# Antibody variants against a glutathione S-transferase domain-containing protein

The target is a glutathione S-transferase domain-containing protein, or possibly one domain of it. The site spans helices, loops and a strand, mixing hydrophobic and charged side chains.

Target sequence: MPKLPHIVHITERSLWEAAREAGTYEVSTRGRTLQEEGFIHFSTREQLPRIAALLYGDYEGPDELVVLVVDPALLGVPVRYDAMPPHGEEFPHVYGPVRVDAVVDVEPWG

Starting antibody Fv: VH: QVQLVQSGAEVKKPGASVKVSCKASGYTFTGQLIHWVRQAPGQGLEWMGYIDPKTDRTKYNEKFKGKATMTSDTSASTAYMELSSLRSDDTAVYYCARSGYLPLPLDYWGQGTTVTVSS VL: DIVMTQSPSTLSASVGDRVTITCKASQSIESYLAWYQQKPGKAPKLLISDASSLDSGVPSRFSGSGSGTEFTLTISSLQPDDFATYFCQQAGQYPITFGQGTKLEIK

Predicted complex (target, then binder):
């Protein structure tokens, strides 16, 4: 069986640091949470540059942006490639909290 | 079924303001972006900006900063766009349209609101 | 800003014709392009997303292709309902921009 490719999530460093203390990462995208959305938005590495520019191109916050690199095999929750809205580009959605142990690397964005 | 219903046509004098509404139904209002697009008579489409009703975060096309102000009322499932200091070249049809958290595609559009600015 | 240039600006054709409308981006937008149809007095209607994905309920005579900087919308056998203005839209980056439109008229 082919290995699942790593999936990535851009976020603010302070949100990641809070998740490390809590044991799970539960933030979806700017101002949205797992509880509110029902899933966490992720990207493939190929999708990430456009997603970062569209979501954070005007970002002027105090935090650095970081990229969480996740191994789907370590997640323990469903990952589905869904389009939102239907018939659009498909993105990996993580249907549950991201355990910090599933984050195999944290890369600076910038 | 997803529907965006806009407020009716407006006739205004130069220097006035107008506020156009866009009422959403058939989906979770806070789950999608609302974009505003204008079309001057006989012209193409110009993207004016969007609002994220969940967070009230906005993004404006630089051309319309200072002219347009986008807001939303989540309790009424309604987005608004106010145009200030109206001039005759603000005469256009103004559309609302929705997208996911990315701006592609604009899958549902309101019927449009004609704003006419004349003396 | 990414400039989207459509050609032709106006196209005269007959029912049953195969027509092609092109859209050229001033820089690569990969496949992040949509096509819309607009009839007089009405809002634009989504036809195609992601360059080639036909929206639900759109007749199969419509198709889209292309990537990078050049994109085409094709109507394989023109019907009376297809006389309208067509716009492309890019979403590779903000600000979102549209082509100037192609008016498809009856010959």
């Amino acid at each position: 069986m082919p290995k699942l490719p790593h999936i990535v999530h851009i976020t603010e460093r302070s949100l990641w640091e809070a998740a490390r203390e809590a044991g799970t990462y539960e933030v979806s995208t700017r101002g949205r949470t797992l509880q509110e959305e029902g899933f966490i938005h992720f990207s493939t590495r190929e999708q990430l540059p456009r997603i970062a520019a569209l979501l954070y191109g005007d970002y002027e916050g105090p935090d650095e942006l970081v990229v969480l690199v996740v191994d789907p095999a370590l997640l323990g929750v469903p990952v589905r490639y869904d389009a939102m809205p239907p018939h659009g580009e498909e993105f990996p959605h993580v249907y549950g909290p991201v355990r910090v142990d599933a984050v195999v690397d944290v890369e600076p964005w910038g | 079924q997803v529907q965006l219903v806009q407020s009716g046509a407006e006739v205004k004098k130069p220097g006035a303001s107008v506020k156009v509404s866009c009422k959403a139904s058939g989906y979770t209002f806070t789950g999608q972006l609302i974009h505003w697009v204008r079309q001057a008579p006989g012209q193409g489409l110009e993207w004016m900006g969007y609002i994220d009703p969940k967070t009230d975060r906005t993004k404006y096309n630089e051309k319309f900063k200072g002219k347009a102000t986008m807001t939303s009322d989540t309790s009424a499932s309604t987005a608004y766009m106010e145009l200030s200091s109206l001039r005759s070249d603000d005469t256009a049809v103004y559309y609302c349209a929705r997208s996911g958290y990315l701006p592609l595609p604009l899958d549902y559009w309101g019927q449009g609101t004609t704003v006419t600015v004349s003396s | 800003d990414i400039v989207m240039t459509q050609s032709p600006s106006t196209l005269s054709a007959s029912v049953g014709d195969r027509v092609t409308i092109t859209c050229k981006a001033s820089q690569s937008i990969e496949s992040y392009l949509a096509w819309y149809q607009q009839k007089p007095g009405k809002a634009p209607k989504l036809l195609i997303s992601d360059a080639s994905s036909l929206d639900s309920g759109v007749p199969s005579r419509f198709s889209g292709s292309g990537s990078g900087t050049e994109f085409t919308l094709t109507i394989s056998s023109l019907q009376p309902d297809d006389f309208a203005t067509y716009f492309c839209q890019q979403a590779g980056q903000y600000p979102i921009t549209f082509g100037q439109g192609t008016k498809l008229e009856i010959k």

All structures and binding outcomes here are computed, and none comes from an experiment. Numbering is sequential along each chain. HC and LC mark the antibody's heavy and light chains; unmarked residues belong to the target.

## HC proline 103 to asparagine

HC Pro103, in CDR-H3, rests against the target's Leu54. What happens with asparagine there?

Prediction: The variant ranks far better and becomes the parent sequence. HC Asn103 hydrogen-bonds to the Glu89 backbone, HC Leu102 adds packing against His41 and Leu55, and the LC Gly92 backbone bonds to Arg50, though a few other contacts go. Removing proline's rigid ring may let the loop settle more snugly.

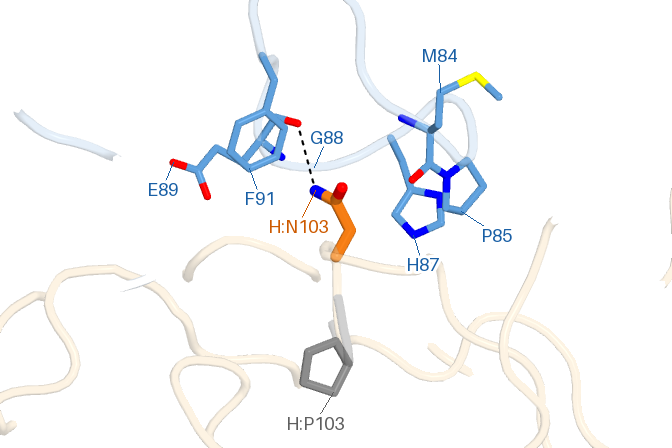
HC proline 103 to asparagine, old side chain gray and new orange, with target residues including Gly88, Glu89 and Phe91 in blue. The close-ups each come from a single predicted structure, whose polar contacts are dashed; only those that persist from model to model count as bonds in the text.

## HC aspartate 52 to asparagine, HC leucine 104 to tyrosine, LC aspartate 50 to asparagine

HC Asp52 forms a salt bridge with Arg32, HC Leu104 grazes Arg50 and Leu54, and LC Asp50 bonds to the Glu89 backbone. How do two amides and a ring compare?

Prediction: Predicted affinity decreases sharply. No reliable pose emerges, so the loss of charge pairing with Arg32 is only one possible cause.

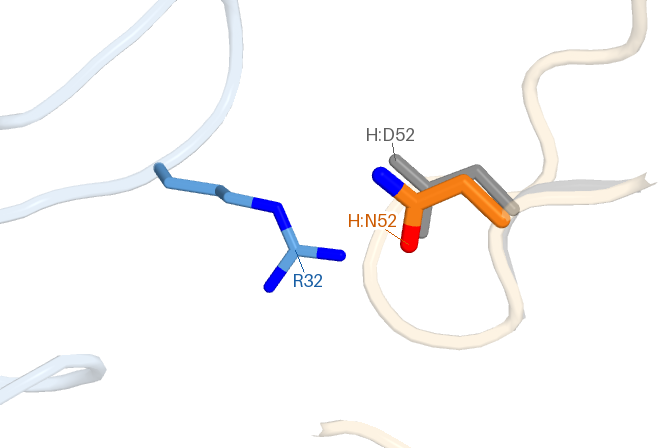
HC aspartate 52 to asparagine, overlaid on the parent's pose beside Arg32.

## HC glycine 31 to serine, HC glutamine 32 to phenylalanine

In CDR-H1, HC Gly31 just reaches Arg32 and HC Gln32 brushes Pro85. What do larger side chains do?

Prediction: The calculation favors the pair, and both carry forward. HC Phe32 lies against Met84 and Pro85, while HC Ser31 makes only faint contact. Covering this nonpolar patch plausibly helps, though the light chain also gains hydrogen bonds to His87 and neither mutation is tested alone.

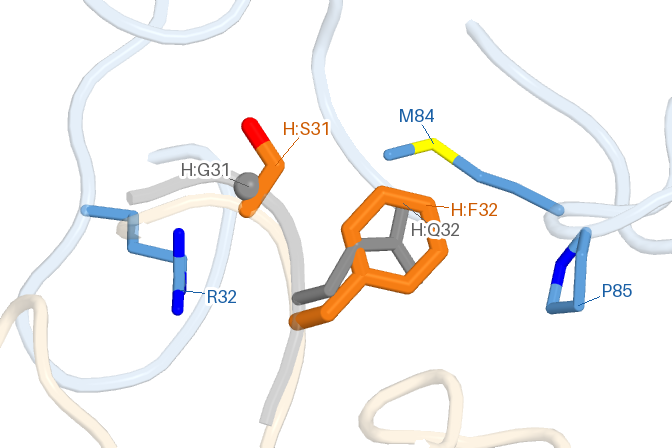
HC glycine 31 to serine and HC glutamine 32 to phenylalanine, with Arg32, Met84 and Pro85.

## HC tyrosine 101 to isoleucine, LC aspartate 55 to leucine, LC glutamine 93 to phenylalanine

HC Tyr101 contacts Thr29, Arg32 and His41, while LC Asp55 skims His87 and LC Gln93 skims Leu54. How does a more hydrophobic trio fare?

Prediction: Predicted affinity increases, making this the parent sequence. HC Ile101 keeps only the Arg32 contact, and the hydrogen bonds to His87 disappear. LC Phe93 packs against Arg50, which also gains a hydrogen bond from LC Tyr32. Aromatic rings suit arginine's flat guanidinium group, which may contribute to the joint gain.

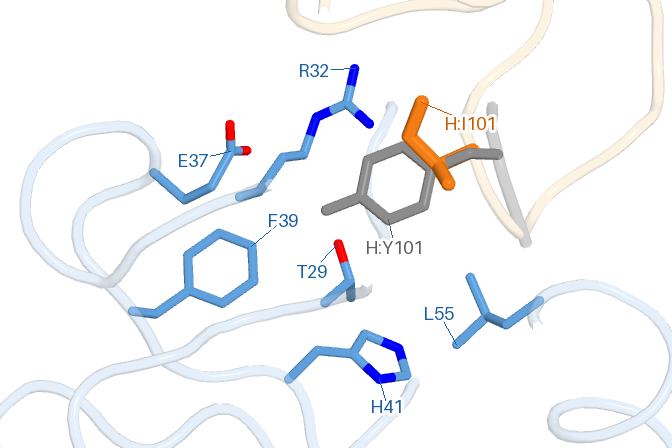
HC tyrosine 101 to isoleucine, with Thr29, Arg32 and His41.

## HC aspartate 52 to tyrosine, HC arginine 57 to glutamine, HC isoleucine 101 to serine

HC Asp52 and HC Ile101 both meet Arg32, and HC Arg57 pairs with Asp58 while lying against the like-charged Arg30. What if all three become neutral and polar?

Prediction: This variant ranks far worse, and its placement is uncertain. Removing two salt bridges at once is a likely reason.

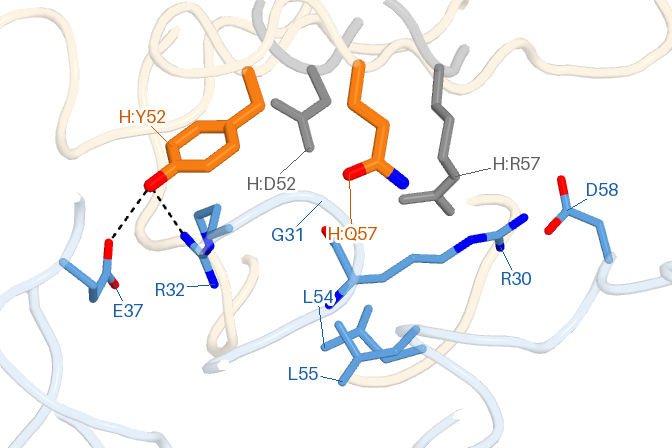
HC aspartate 52 to tyrosine and HC arginine 57 to glutamine, with Arg30, Arg32 and Asp58.

## HC phenylalanine 32 to isoleucine, HC arginine 57 to valine, LC tyrosine 32 to histidine

HC Phe32 covers Pro85, HC Arg57 pairs with Asp58, and LC Tyr32 hydrogen-bonds to Arg50 and Glu89. What is the effect of smaller residues?

Prediction: The combination is computed to be unfavorable. HC Ile32 still covers Pro85, but HC Val57 has no lasting contact and LC His32 holds only Arg50. The lost links to two target carboxylates probably matter.

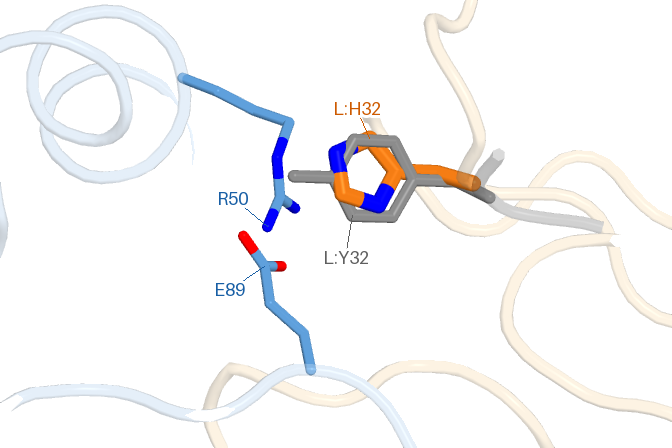
LC tyrosine 32 to histidine, with Arg50 and Glu89.

## HC serine 31 to aspartate, HC arginine 57 to aspartate, HC threonine 58 to histidine

HC Ser31 lightly touches Arg32 and Glu37, while Asp58 pairs with HC Arg57 and brushes HC Thr58. How does a more acidic surface rank?

Prediction: It ranks worse. HC Asp57 and HC His58 make no steady contact, and HC Asp31 meets Met84 but sits near Glu37. That repulsion and the lost bridge may outweigh a new pairing of HC Lys59 with Asp58.

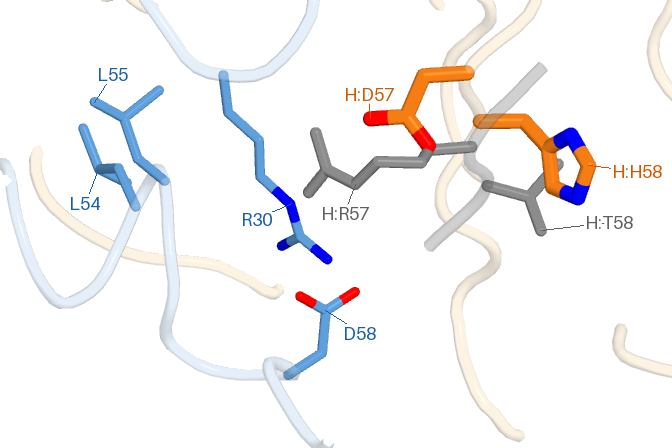
HC arginine 57 to aspartate and HC threonine 58 to histidine, with Arg30 and Asp58.

## LC glycine 92 to leucine, LC phenylalanine 93 to lysine

Arg50 bonds to the backbone of LC Gly92 and leans on LC Phe93. What follows from replacing both?

Prediction: Predicted affinity is essentially unchanged, and the parent sequence stays. LC Leu92 keeps the backbone bond, but Arg50 loses the ring and its bond to LC Tyr32. A new bond from the LC Ala91 backbone may compensate.

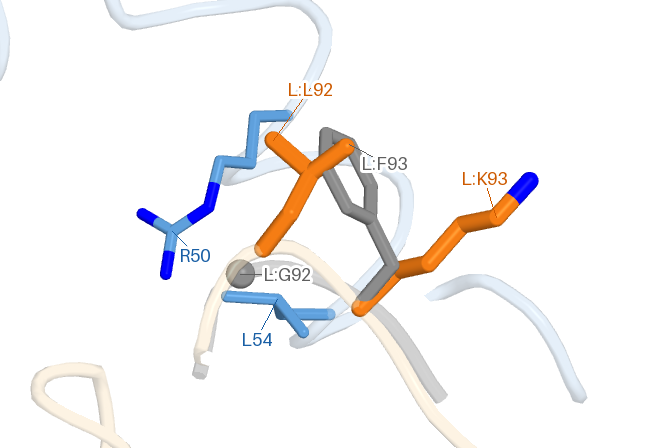
LC glycine 92 to leucine and LC phenylalanine 93 to lysine, with Arg50 and Leu54.

## HC aspartate 107 to glutamine

HC Asp107 makes glancing contact with Pro85 and His87. What does a longer, neutral side chain do?

Prediction: The calculation strongly disfavors it and gives no dependable pose. The parent's contacts do not explain this; the aspartate may help shape CDR-H3.

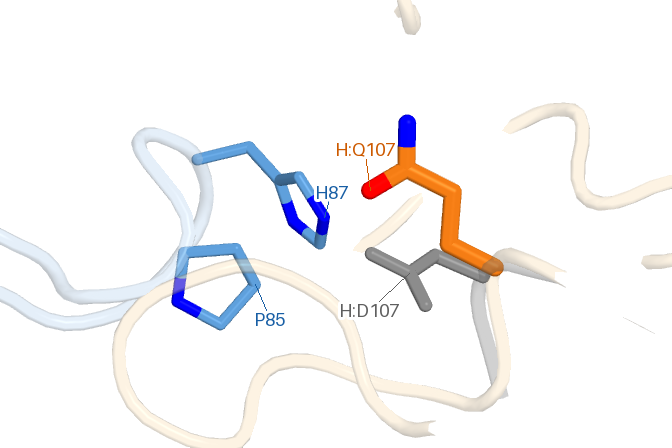
HC aspartate 107 to glutamine, overlaid on the parent's pose with Pro85 and His87.

## HC aspartate 52 to tyrosine, LC tyrosine 32 to aspartate

HC Asp52 pairs with Arg32, and LC Tyr32 spans Arg50 and Glu89. What if they trade side chains?

Prediction: The exchange is computed to be highly unfavorable, with no trustworthy pose. It presumably breaks the Arg32 bridge and puts negative charge near Glu89.

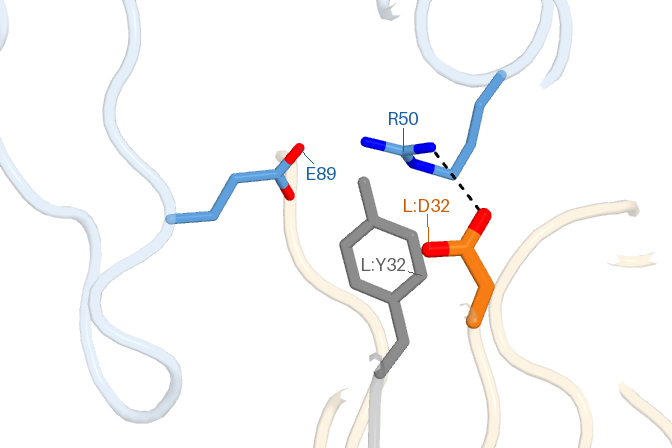
LC tyrosine 32 to aspartate, with Arg50 and Glu89.

## HC leucine 104 to arginine, LC tyrosine 32 to asparagine, LC tyrosine 94 to asparagine

Leu54 touches HC Leu104 faintly and LC Tyr94 firmly, while LC Tyr32 holds Arg50 and Glu89. How do more polar replacements fare?

Prediction: Predicted affinity decreases. HC Arg104 packs against Leu54, but LC Asn94 hardly reaches it and HC Leu102 loses its packing there. LC Asn32 retains only Arg50. Short amides probably cannot cover what the rings do.

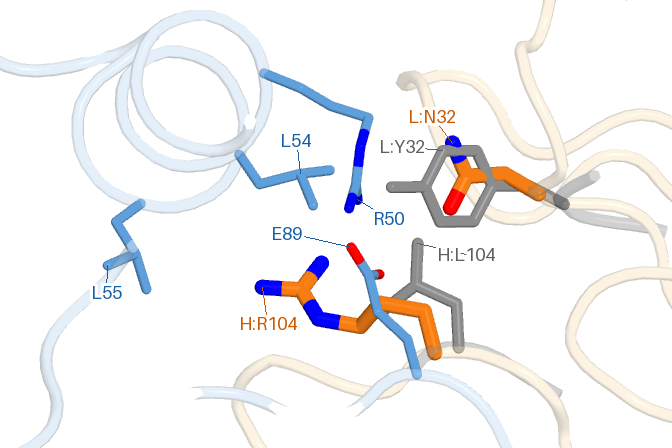
HC leucine 104 to arginine and LC tyrosine 32 to asparagine, with Arg50, Leu54 and Glu89.

## HC isoleucine 101 to glutamine, HC leucine 102 to tryptophan, LC aspartate 50 to tyrosine

HC Ile101 meets Arg32, LC Asp50 grazes Gly88, and HC Leu102 sits among His41, Ile51, Leu54, Leu55 and Phe91. What does added bulk do?

Prediction: The variant ranks about level and is not carried forward. HC Trp102 fits the pocket and bonds to Thr29, HC Gln101 bonds to Arg32, and LC Tyr50 covers Gly88 and Glu89. Losses elsewhere, including the HC Asn103 bond to Glu89, may cancel these gains.

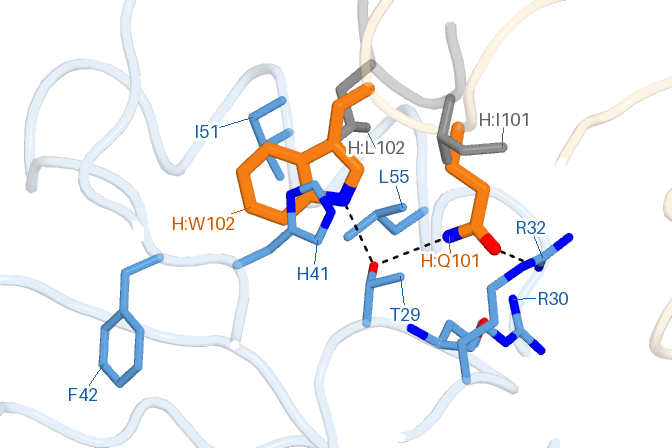
HC isoleucine 101 to glutamine and HC leucine 102 to tryptophan, with Thr29, Arg32, His41 and Ile51.

## HC serine 31 to histidine, HC aspartate 52 to tryptophan, HC isoleucine 101 to tryptophan

Arg32 brushes HC Ser31, pairs with HC Asp52 and rests on HC Ile101. How do three aromatic residues compare?

Prediction: They rank far worse. Both tryptophans lie against Arg32 and HC His31 meets Met84, but the salt bridge is gone. Packing seems a poor substitute for that charge pair.

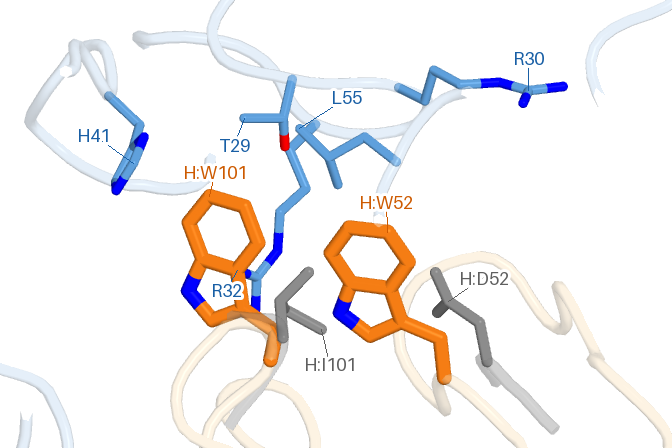
HC aspartate 52 to tryptophan and HC isoleucine 101 to tryptophan, with Thr29 and Arg32.

## HC arginine 57 to histidine, HC arginine 98 to tyrosine, LC tyrosine 94 to valine

HC Arg57 bridges to Asp58, HC Arg98 skims Pro85, and LC Tyr94 covers Leu54. Where does this variant rank?

Prediction: It is disfavored by the calculation. HC His57 offers Asp58 a hydrogen bond in place of the salt bridge, LC Val94 scarcely reaches Leu54, and HC Tyr98 remains marginal. Either of the first two changes could account for the drop.

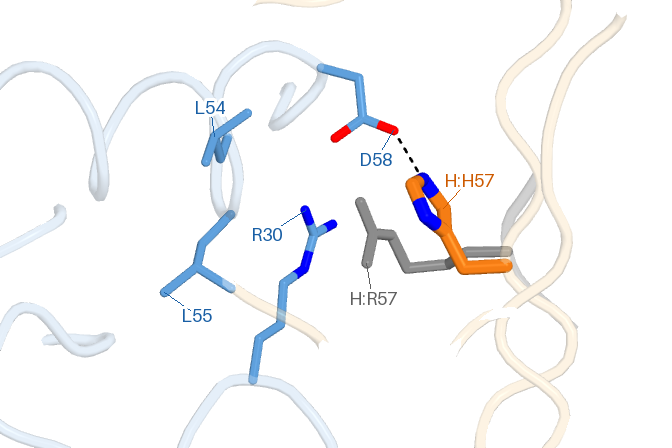
HC arginine 57 to histidine, with Arg30 and Asp58.

## HC aspartate 107 to phenylalanine

HC Asp107 lies just within reach of Pro85 and His87. What does a hydrophobic ring do here?

Prediction: Predicted affinity decreases, even though HC Phe107 packs against Pro86. As with glutamine, the result suggests a role for the aspartate beyond touching the target.

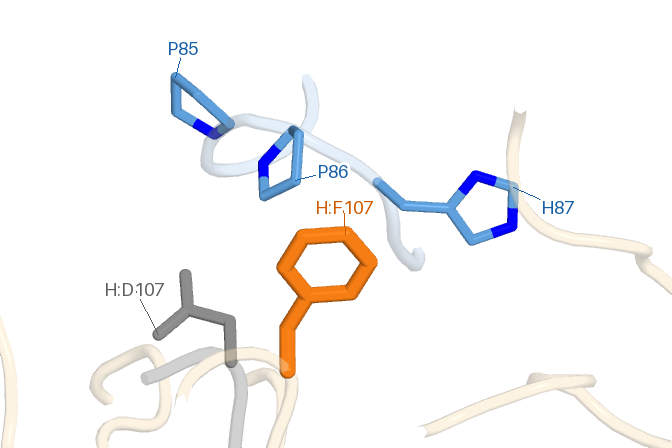
HC aspartate 107 to phenylalanine, with Pro85, Pro86 and His87.

## HC glycine 100 to serine, LC tyrosine 32 to leucine, LC glycine 92 to leucine

HC Gly100 grazes Met84 and Pro85, LC Tyr32 bonds to Arg50 and Glu89, and the LC Gly92 backbone bonds to Arg50. How do a serine and two leucines fare?

Prediction: The set is computed to be unfavorable. HC Ser100 bonds to the Met84 backbone, but the leucines offer packing alone. The charged Arg50 and Glu89 probably need their hydrogen-bond partners.

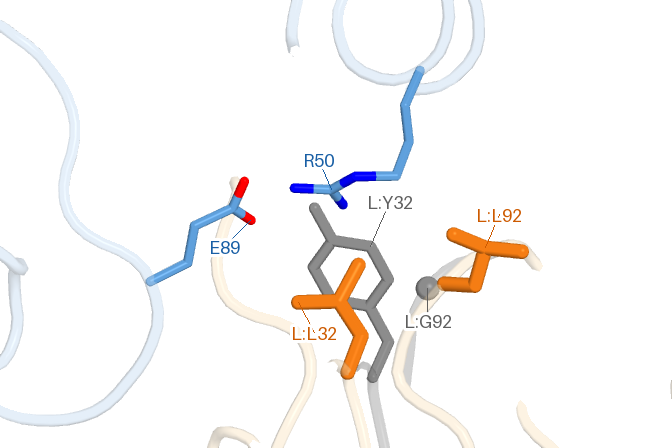
LC tyrosine 32 to leucine and LC glycine 92 to leucine, with Arg50 and Glu89.

## What does this target want from a binder?

The best design is the fourth variant, which ranks far better than the start. It carries HC Ser31, HC Phe32, HC Ile101, HC Asn103, LC Leu55 and LC Phe93.

Its sequence: VH: QVQLVQSGAEVKKPGASVKVSCKASGYTFTSFLIHWVRQAPGQGLEWMGYIDPKTDRTKYNEKFKGKATMTSDTSASTAYMELSSLRSDDTAVYYCARSGILNLPLDYWGQGTTVTVSS VL: DIVMTQSPSTLSASVGDRVTITCKASQSIESYLAWYQQKPGKAPKLLISDASSLLSGVPSRFSGSGSGTEFTLTISSLQPDDFATYFCQQAGFYPITFGQGTKLEIK

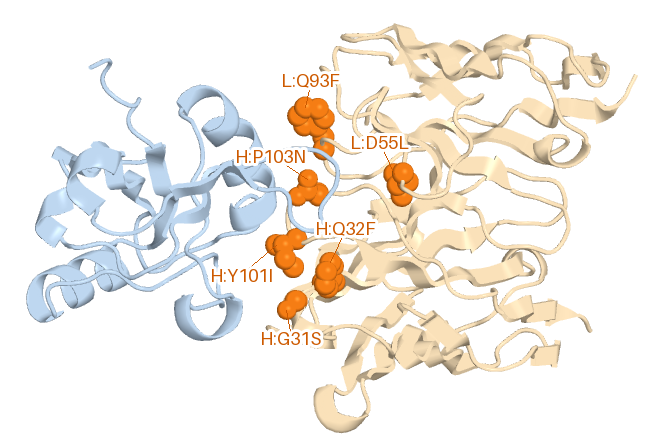
The whole final complex, target pale blue and binder pale orange, with side chains that differ from the start as orange spheres.

The predictions favor a hydrophobic anchor surrounded by polar partners. HC Leu102 fills the pocket at Ile51, Leu55 and Phe91, and HC Asn103, the only gain traced to a single mutation, bonds to the Glu89 backbone. Combined mutations suggest a preference for an acid at HC 52 facing Arg32, arginine at HC 57 facing Asp58, and tyrosine at LC 32 spanning Arg50 and Glu89. Rings at HC 32 and LC 94 appear to suit Pro85 and Leu54, while LC 93 seems more tolerant.

The predictions argue against removing those salt bridges, trading the LC Tyr32 hydrogen bonds for packing alone, or replacing HC Asp107, however slight its contact with the target.